# A nanobody at the N-terminal face of a RelE/ParE family toxin

The N-terminal methionine of the target, a RelE/ParE family toxin from a type II toxin-antitoxin system, lay among aliphatic and aromatic side chains of the starting nanobody. Beside it, the target offered a strand with exposed backbone, a helix bearing acidic residues and a loop containing a tyrosine. All structures and binding outcomes described here were computed, and none was measured.

Target sequence: MISIRWSRKASKQLNKIQKADKKQILEAVDTLSGFPYVLNVKALSNHKYDYRLRVGRYRILFNHIEKIHILSIEEVKKRDDNTY

Starting nanobody: QVQLVESGGGLVQAGGSLRLSCAASGFTSSLGVMAWFRRAPGKEREFVAYISSSGKYTEYTDSVKGRFTISRDHAKNTVSLQMNSLRPEDTAVYYCAKNWRIGLEILVYWGQGTRVTVSA

In silico complex, binder last:
Amino acid sequence: MISIRWSRKASKQLNKIQKADKKQILEAVDTLSGFPYVLNVKALSNHKYDYRLRVGRYRILFNHIEKIHILSIEEVKKRDDNTY
Amino acid sequence: QVQLVESGGGLVQAGGSLRLSCAASGFTSSLGVMAWFRRAPGKEREFVAYISSSGKYTEYTDSVKGRFTISRDHAKNTVSLQMNSLRPEDTAVYYCAKNWRIGLEILVYWGQGTRVTVSA
Repeated sequence: MISIRWSRKASKQLNKIQKADKKQILEAVDTLSGFPYVLNVKALSNHKYDYRLRVGRYRILFNHIEKIHILSIEEVKKRDDNTY
Repeated sequence: QVQLVESGGGLVQAGGSLRLSCAASGFTSSLGVMAWFRRAPGKEREFVAYISSSGKYTEYTDSVKGRFTISRDHAKNTVSLQMNSLRPEDTAVYYCAKNWRIGLEILVYWGQGTRVTVSA
């Protein structure tokens, strides 16, 4: 299992999200400890982030830092704003 | 002090069944993924299965799908792995793992392992 951290940007984005959606996002992000065996993850090509996790209307953009066995959550965005 | 203790390992014939259990203690949160990993002799530790806090998300490695079932009991703070139709290639030390969210950081904790031997 892989440890997970959040960027300052992603943390701020999460704090703007209503409580019920935040809870769903956090539970789904917790499952990323099982990466790569996680549902709703897509590898991104030609993008500044490595992967996207889908949680309802939200997309969780993250990098896998293999050298130190960490996933870094970089952004939390709604699908309606042209997120992957 | 947080702790994960596996039990239920042993020697079983191919085609048989075992049920592994992992007791978690010292954790103050009901949130977190629980998982099973295994290490066969001379190999790296590999993913077997995980289950989310609510049980909503489960996943298995392909070689155990349909044979193994992960479950958890929040009242006892345990995770179990029901292993059916066991094969010699399932022989490994089985490790329980749990993540634990502190703020937004997610840390991973491991048990000591329980040995499973499947004879032909």

Residues are numbered sequentially along each chain, without an antibody numbering scheme. The nanobody's CDR2 faced target Glu27 and Thr31, while CDR3 ran alongside target Ile4 to Trp6. Each mutant was compared with the parent, meaning the best design up to that point. All substitutions were in the nanobody.

## R101I and I106L

The mutant carrying R101I and I106L was disfavored by the calculation. In the parent's CDR3, Arg101 formed a salt bridge with target Asp30 and leaned on target Leu26, while Ile106 paired its backbone with target Ile4. Losing the charge pair may have hurt, but the mutant had no reliable pose in which to examine either change.

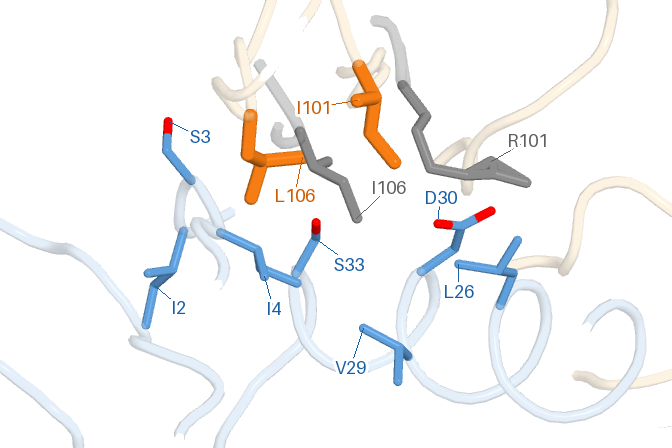
R101I and I106L, overlaid on the parent's pose near target Ile4, Leu26 and Asp30, with old side chains gray, new ones orange and target residues blue. Throughout, dashed lines are the polar contacts of just the one model drawn; only those that persist from model to model count as bonds in the text.

## I106A

I106A outperformed the parent in silico and was carried forward. Ile106 had touched target Ile4, Val29 and Asp30. Alanine gave up the two helix contacts but kept both its packing and its backbone hydrogen bond with Ile4. A bulky side chain thus appeared unnecessary for strand pairing, although the contacts did not explain why trimming it helped.

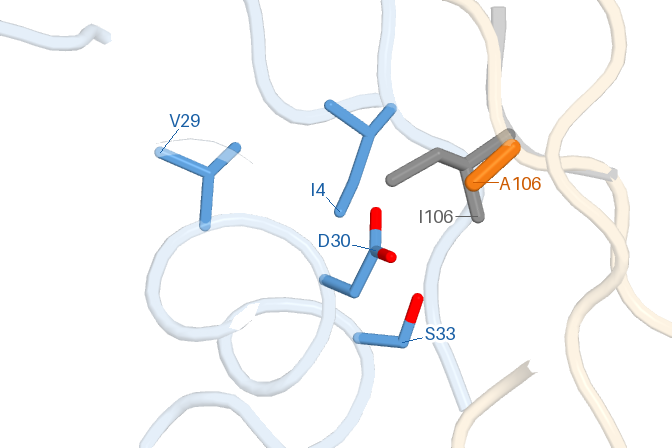
I106A beside target Ile4, Val29, Asp30 and Ser33.

## V33L and R101E

With V33L and R101E, the modelled interaction became much weaker. Val33 in CDR1 had rested against target Met1, Asp30 and Thr31, and the mutant could not be placed with confidence. Glutamate at 101 would replace the salt bridge to target Asp30 with two neighboring negative charges. That repulsion was a plausible cause, but it could not be separated from the effect of leucine.

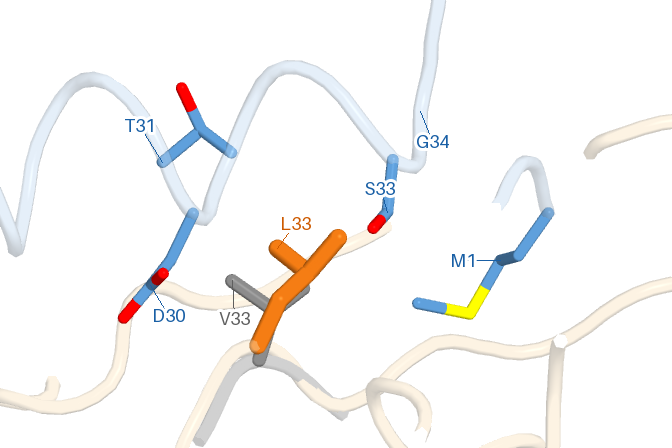
V33L, superimposed on the parent's pose, with target Met1, Asp30 and Thr31.

## A35V and K56I

The combination of A35V and K56I was strongly disfavored by the calculation. Ala35 in CDR1 had contacted target Met1, whereas Lys56 in CDR2 only grazed target Gln24 and Glu27. Valine may have crowded the methionine, and isoleucine removed a positive charge near an acidic helix. Without a dependable pose, both explanations remained conjecture.

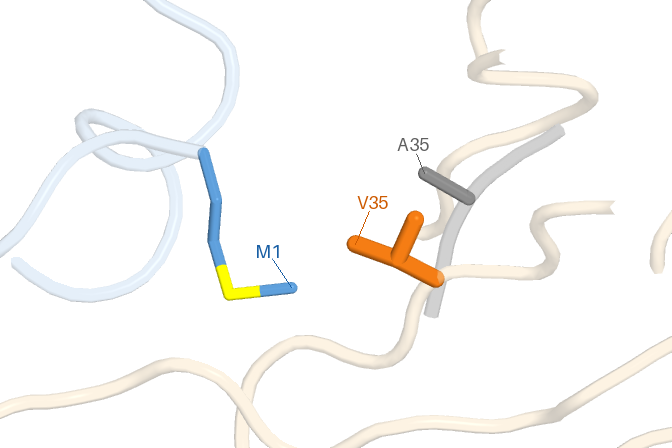
A35V next to target Met1.

## W100Q and E105I

Together, W100Q and E105I made the modelled interaction much stronger, and both CDR3 substitutions were retained. Neither tryptophan nor glutamine at 100 held a steady contact with the target. Glu105 had lain against target Arg5, while isoleucine only brushed target Ile4. Nearby, nanobody Arg101 added packing against target Asp30. These modest changes did not account for so large a gain, which may have involved the loop's preferred shape.

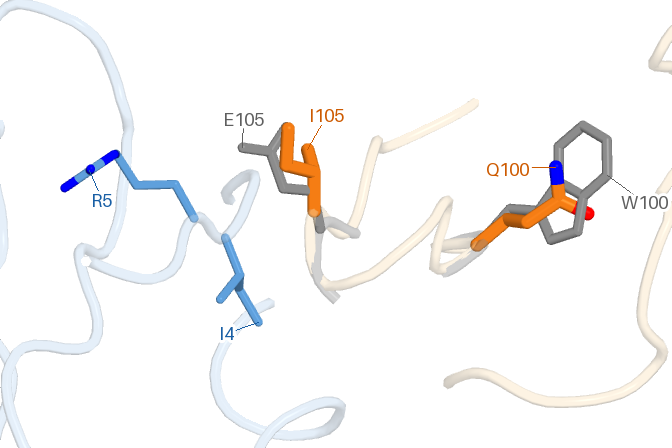
W100Q and E105I with target Ile4 and Arg5.

## Y50S and Y57T

The Y50S and Y57T mutant underperformed by a wide margin in silico. In CDR2, Tyr50 had covered target Thr31, Gly34 and Val38 and hydrogen-bonded to the backbone of target Tyr37. Nanobody Tyr57 had covered target Glu27, Ala28 and Thr31. Ser50 made no lasting contact, and Thr57 scarcely reached target Leu39. Nanobody Ser52 and Ser53 also lost hydrogen bonds to target Glu27, suggesting that one or both rings had helped seat the whole loop.

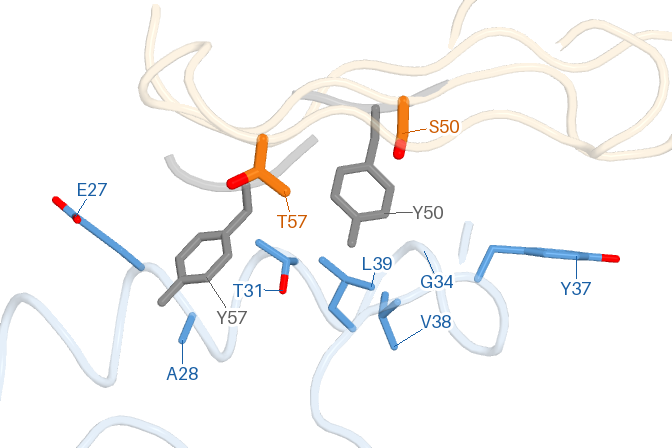
Y50S and Y57T facing target Glu27, Thr31, Tyr37 and Leu39.

## R101T and A106I

R101T with A106I was favored by the calculation, and this mutant became the parent. Thr101 gave up the salt bridge and only skimmed target Asp30, while the restored Ile106 kept alanine's contacts with target Ile4.

Other contacts shifted. Nanobody Leu104 now bonded backbone to backbone with target Trp6, Ile105 met target Arg5, and Ser53 gained a backbone hydrogen bond to target Glu27. Meanwhile, Leu104 left target Ser11 and Val33 left target Met1. Better strand pairing may have outweighed the losses. Since alanine had earlier beaten isoleucine at 106, either threonine supplied the gain or the preference at 106 depended on its surroundings.

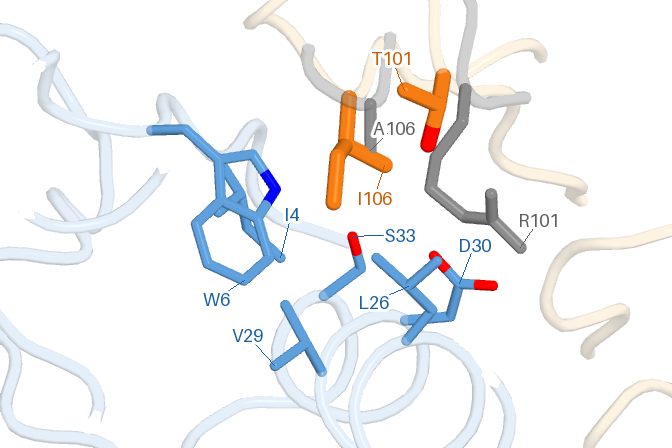
R101T and A106I near target Ile4, Trp6, Leu26 and Asp30.

## S53G and V108A

Introducing S53G and V108A greatly weakened the modelled interaction. Ser53 had hydrogen-bonded to target Glu27 through both backbone and side chain, and glycine kept neither bond. In CDR3, Val108 had spanned target Met1 and Ile2, but alanine reached only Met1. Nanobody Val33 regained contact with that methionine, while Tyr57 lost target Ala28. Polar and nonpolar contacts were thinned together, so either loss could have mattered.

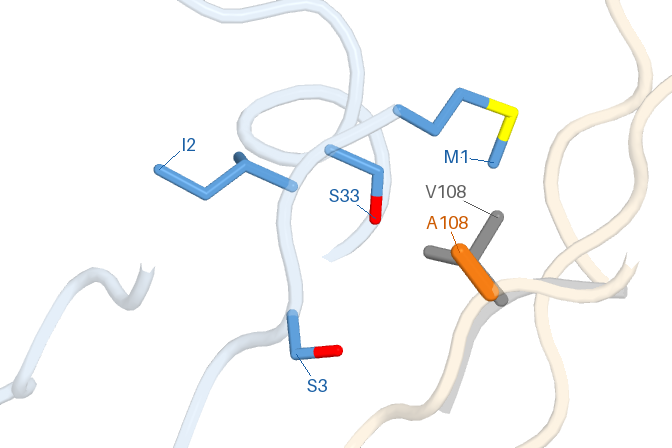
V108A beside target Met1, Ile2 and Ser3.

## V33L and T58I

Paired with T58I, V33L outperformed the parent in silico, and both substitutions were kept. Leu33 preserved valine's contacts with target Asp30 and Thr31 and also reached target Met1. In CDR2, Thr58 had lightly touched target Leu39, and isoleucine had no consistent partner. Fuller hydrophobic packing around the methionine was the more visible explanation, though it was not isolated. The result also cast suspicion on R101E in the earlier mutant containing V33L.

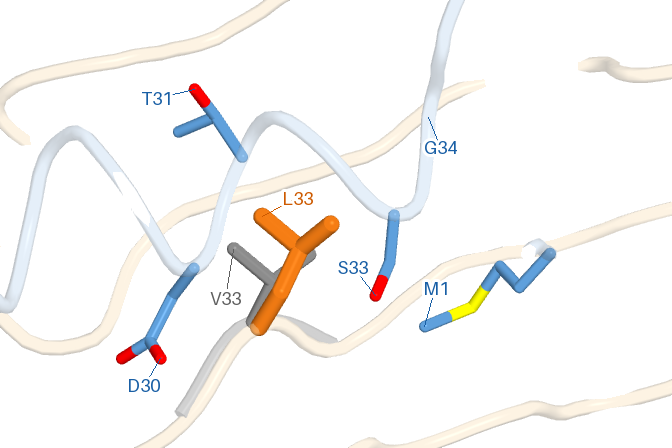
V33L among target Met1, Asp30 and Thr31.

## K56R and T101E

The calculation strongly disfavored K56R with T101E. Arg56 stayed at the fringe, as lysine had, with marginal contacts to target Gln24 and Glu27. Glu101 lost threonine's faint contact with target Asp30, and nanobody Ser53 lost its backbone bond to target Glu27. Both mutants containing Glu101 had now fared very poorly, consistent with repulsion from the acidic helix, although each carried a second substitution.

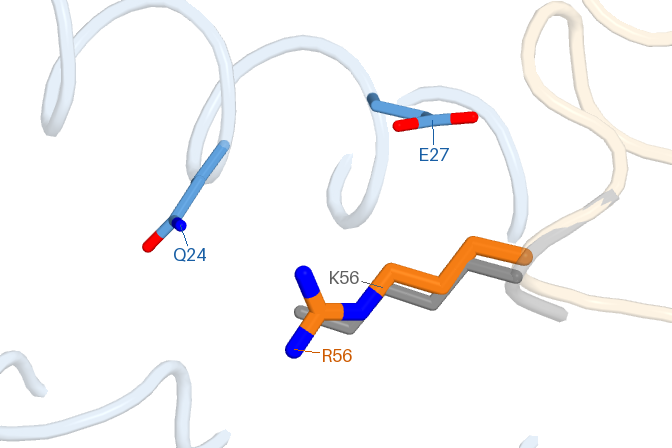
K56R near target Gln24 and Glu27.

## N99Q and L107Y

A much weaker modelled interaction followed from N99Q and L107Y in CDR3. Asn99 had touched target Met1 and hydrogen-bonded to target Ser33 and the backbone of target Asp30. Glutamine kept both bonds but lay against Asp30 instead of Met1. Tyr107, like leucine, hardly met target Ser3, and nanobody Ile105 lost its packing against target Arg5. The longer amide or the bulkier ring may have disturbed the loop's fit even with those hydrogen bonds intact.

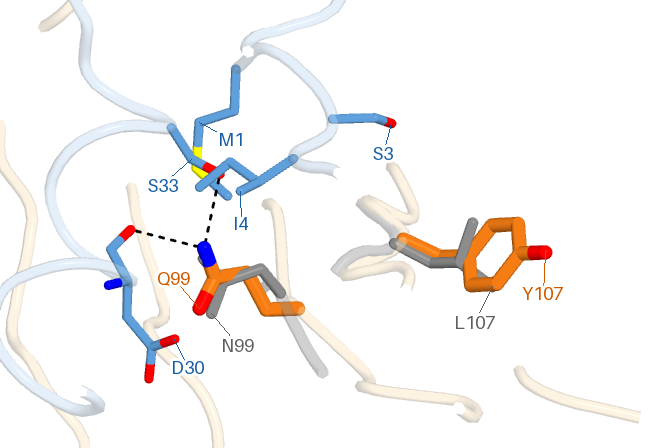
N99Q and L107Y with target Met1, Ser3, Asp30 and Ser33.

## L33S and S52K

The mutant bearing L33S and S52K fell far below the parent in silico and yielded no trustworthy pose. Serine at 33 would remove much of the nonpolar surface that met target Met1 and Thr31. Lysine at 52 offered a charge complementary to target Glu27, but it may have been too long for a place where serine had made a close hydrogen bond.

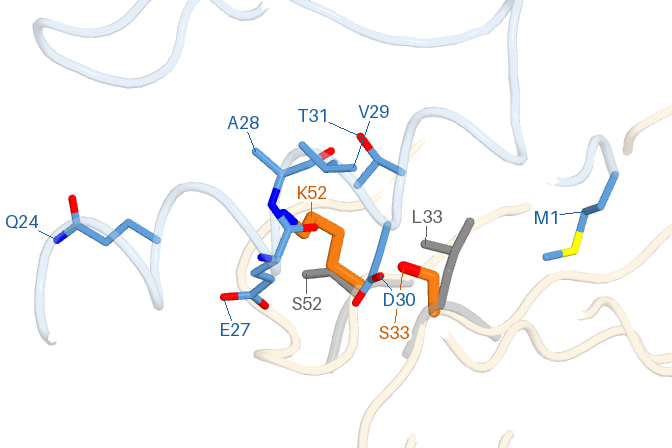
L33S and S52K, overlaid on the parent's pose, near target Met1, Glu27, Asp30 and Thr31.

## S53H and I105Q

S53H and I105Q left the modelled interaction essentially unchanged, and the parent was retained. His53 lost serine's side-chain bond to target Glu27 but kept the backbone bond. Gln105 only grazed target Ile4 and Arg5, where isoleucine had packed against Arg5. Unless opposing effects cancelled, both positions had some tolerance, and the backbone bond at 53 may have mattered more than the hydroxyl.

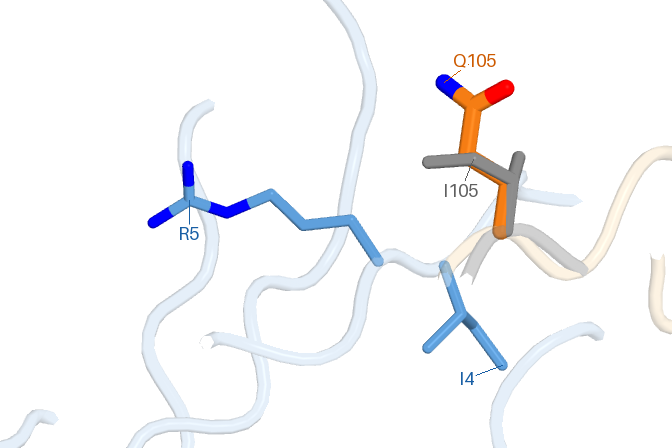
I105Q alongside target Ile4 and Arg5.

## S54K and L104H

S54K combined with L104H was heavily disfavored by the calculation. In CDR2, Lys54 kept the backbone bond to target Glu27 but replaced serine's side-chain bond with packing, and no salt bridge appeared. In CDR3, His104 stayed paired with the backbone of target Trp6 but traded packing on that residue for a hydrogen bond to target Ser11. Nanobody Ser53 also lost its backbone bond to Glu27, and Ala97 lost target Met1. The new polar contact apparently could not repay these scattered losses.

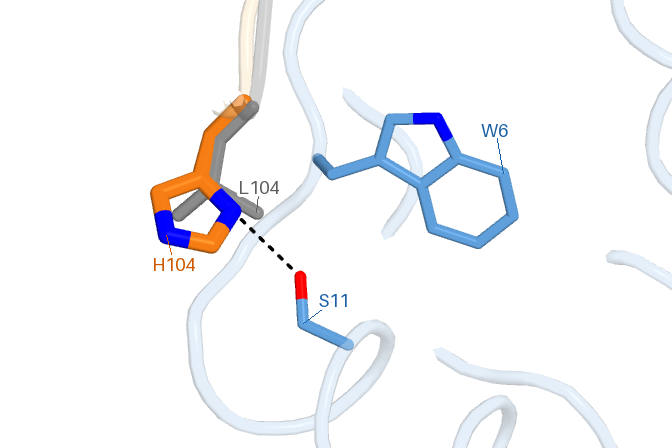
L104H beside target Trp6 and Ser11.

## L33N

On its own, L33N made the modelled interaction far weaker. Leucine's contacts with target Met1, Asp30 and Thr31 gave way to a complex that could not be reliably positioned. Because asparagine is close to leucine in size but polar, this single substitution suggested that position 33 needed nonpolar character, perhaps because burying an amide there cost too much desolvation.

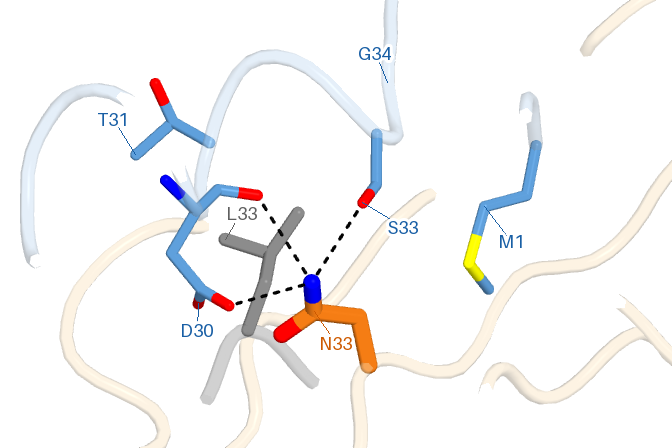
L33N with target Met1, Asp30 and Thr31.

## Y50W and N99F

With Y50W and N99F, the nanobody underperformed severely in silico, and its placement was uncertain. Tryptophan lacked the hydroxyl with which Tyr50 could bond to the backbone of target Tyr37. Phenylalanine could not reproduce the side-chain bonds from Asn99 to target Asp30 and Ser33. Both substitutions also added bulk, so crowding may have compounded the loss of hydrogen bonds.

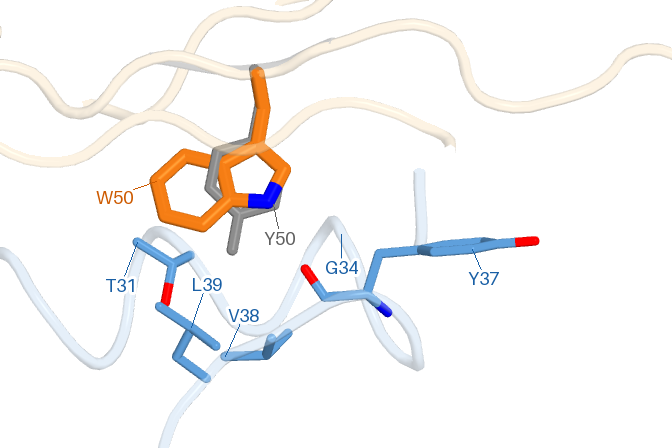
Y50W, superimposed on the parent's pose, near target Thr31, Gly34 and Tyr37.

## The final design and the target's preferences

The best design was the mutant obtained with V33L and T58I. It differed from the start by V33L, T58I, W100Q, R101T and E105I, with position 106 back at isoleucine. It far outperformed the starting nanobody in silico, and its interface was predicted with confidence.

Final sequence: QVQLVESGGGLVQAGGSLRLSCAASGFTSSLGLMAWFRRAPGKEREFVAYISSSGKYIEYTDSVKGRFTISRDHAKNTVSLQMNSLRPEDTAVYYCAKNQTIGLIILVYWGQGTRVTVSA

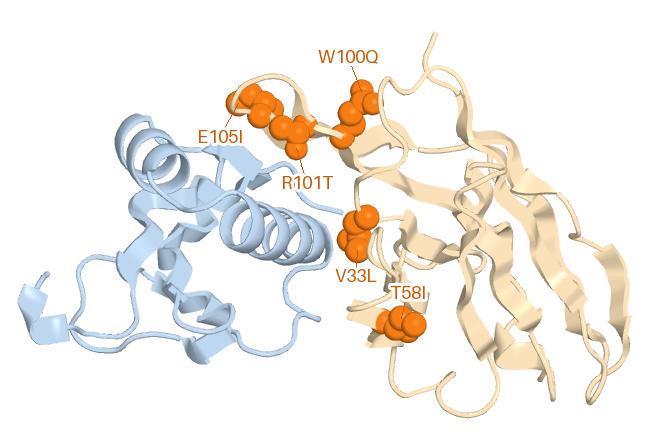
The final complex, with the target pale blue, the nanobody pale orange and side chains that differ from the start as orange spheres.

The predictions favored a nonpolar enclosure for target Met1, built from nanobody Leu33, Phe37, Ala97, Val108 and Trp110, with the short amide of Asn99 bonding to the adjacent helix. In CDR2, they favored tyrosines at 50 and 57 over target Thr31, and small hydrogen-bond donors at 52 and 54 around target Glu27, assisted by the backbone at 53. In CDR3, the preferred design paired the backbones of Leu104 and Ile106 with target Trp6 and Ile4 and added nonpolar packing against both. Positions 53, 105 and 106 allowed some variety, and a salt bridge to target Asp30 was dispensable.

The clearest thing to avoid, according to the predictions, was a polar residue at nanobody position 33. Evidence from paired substitutions also weighed against glutamate at 101, lysine at 52 or 54, histidine at 104, larger side chains at 35 or 99, and smaller ones at 50, 57 or 108.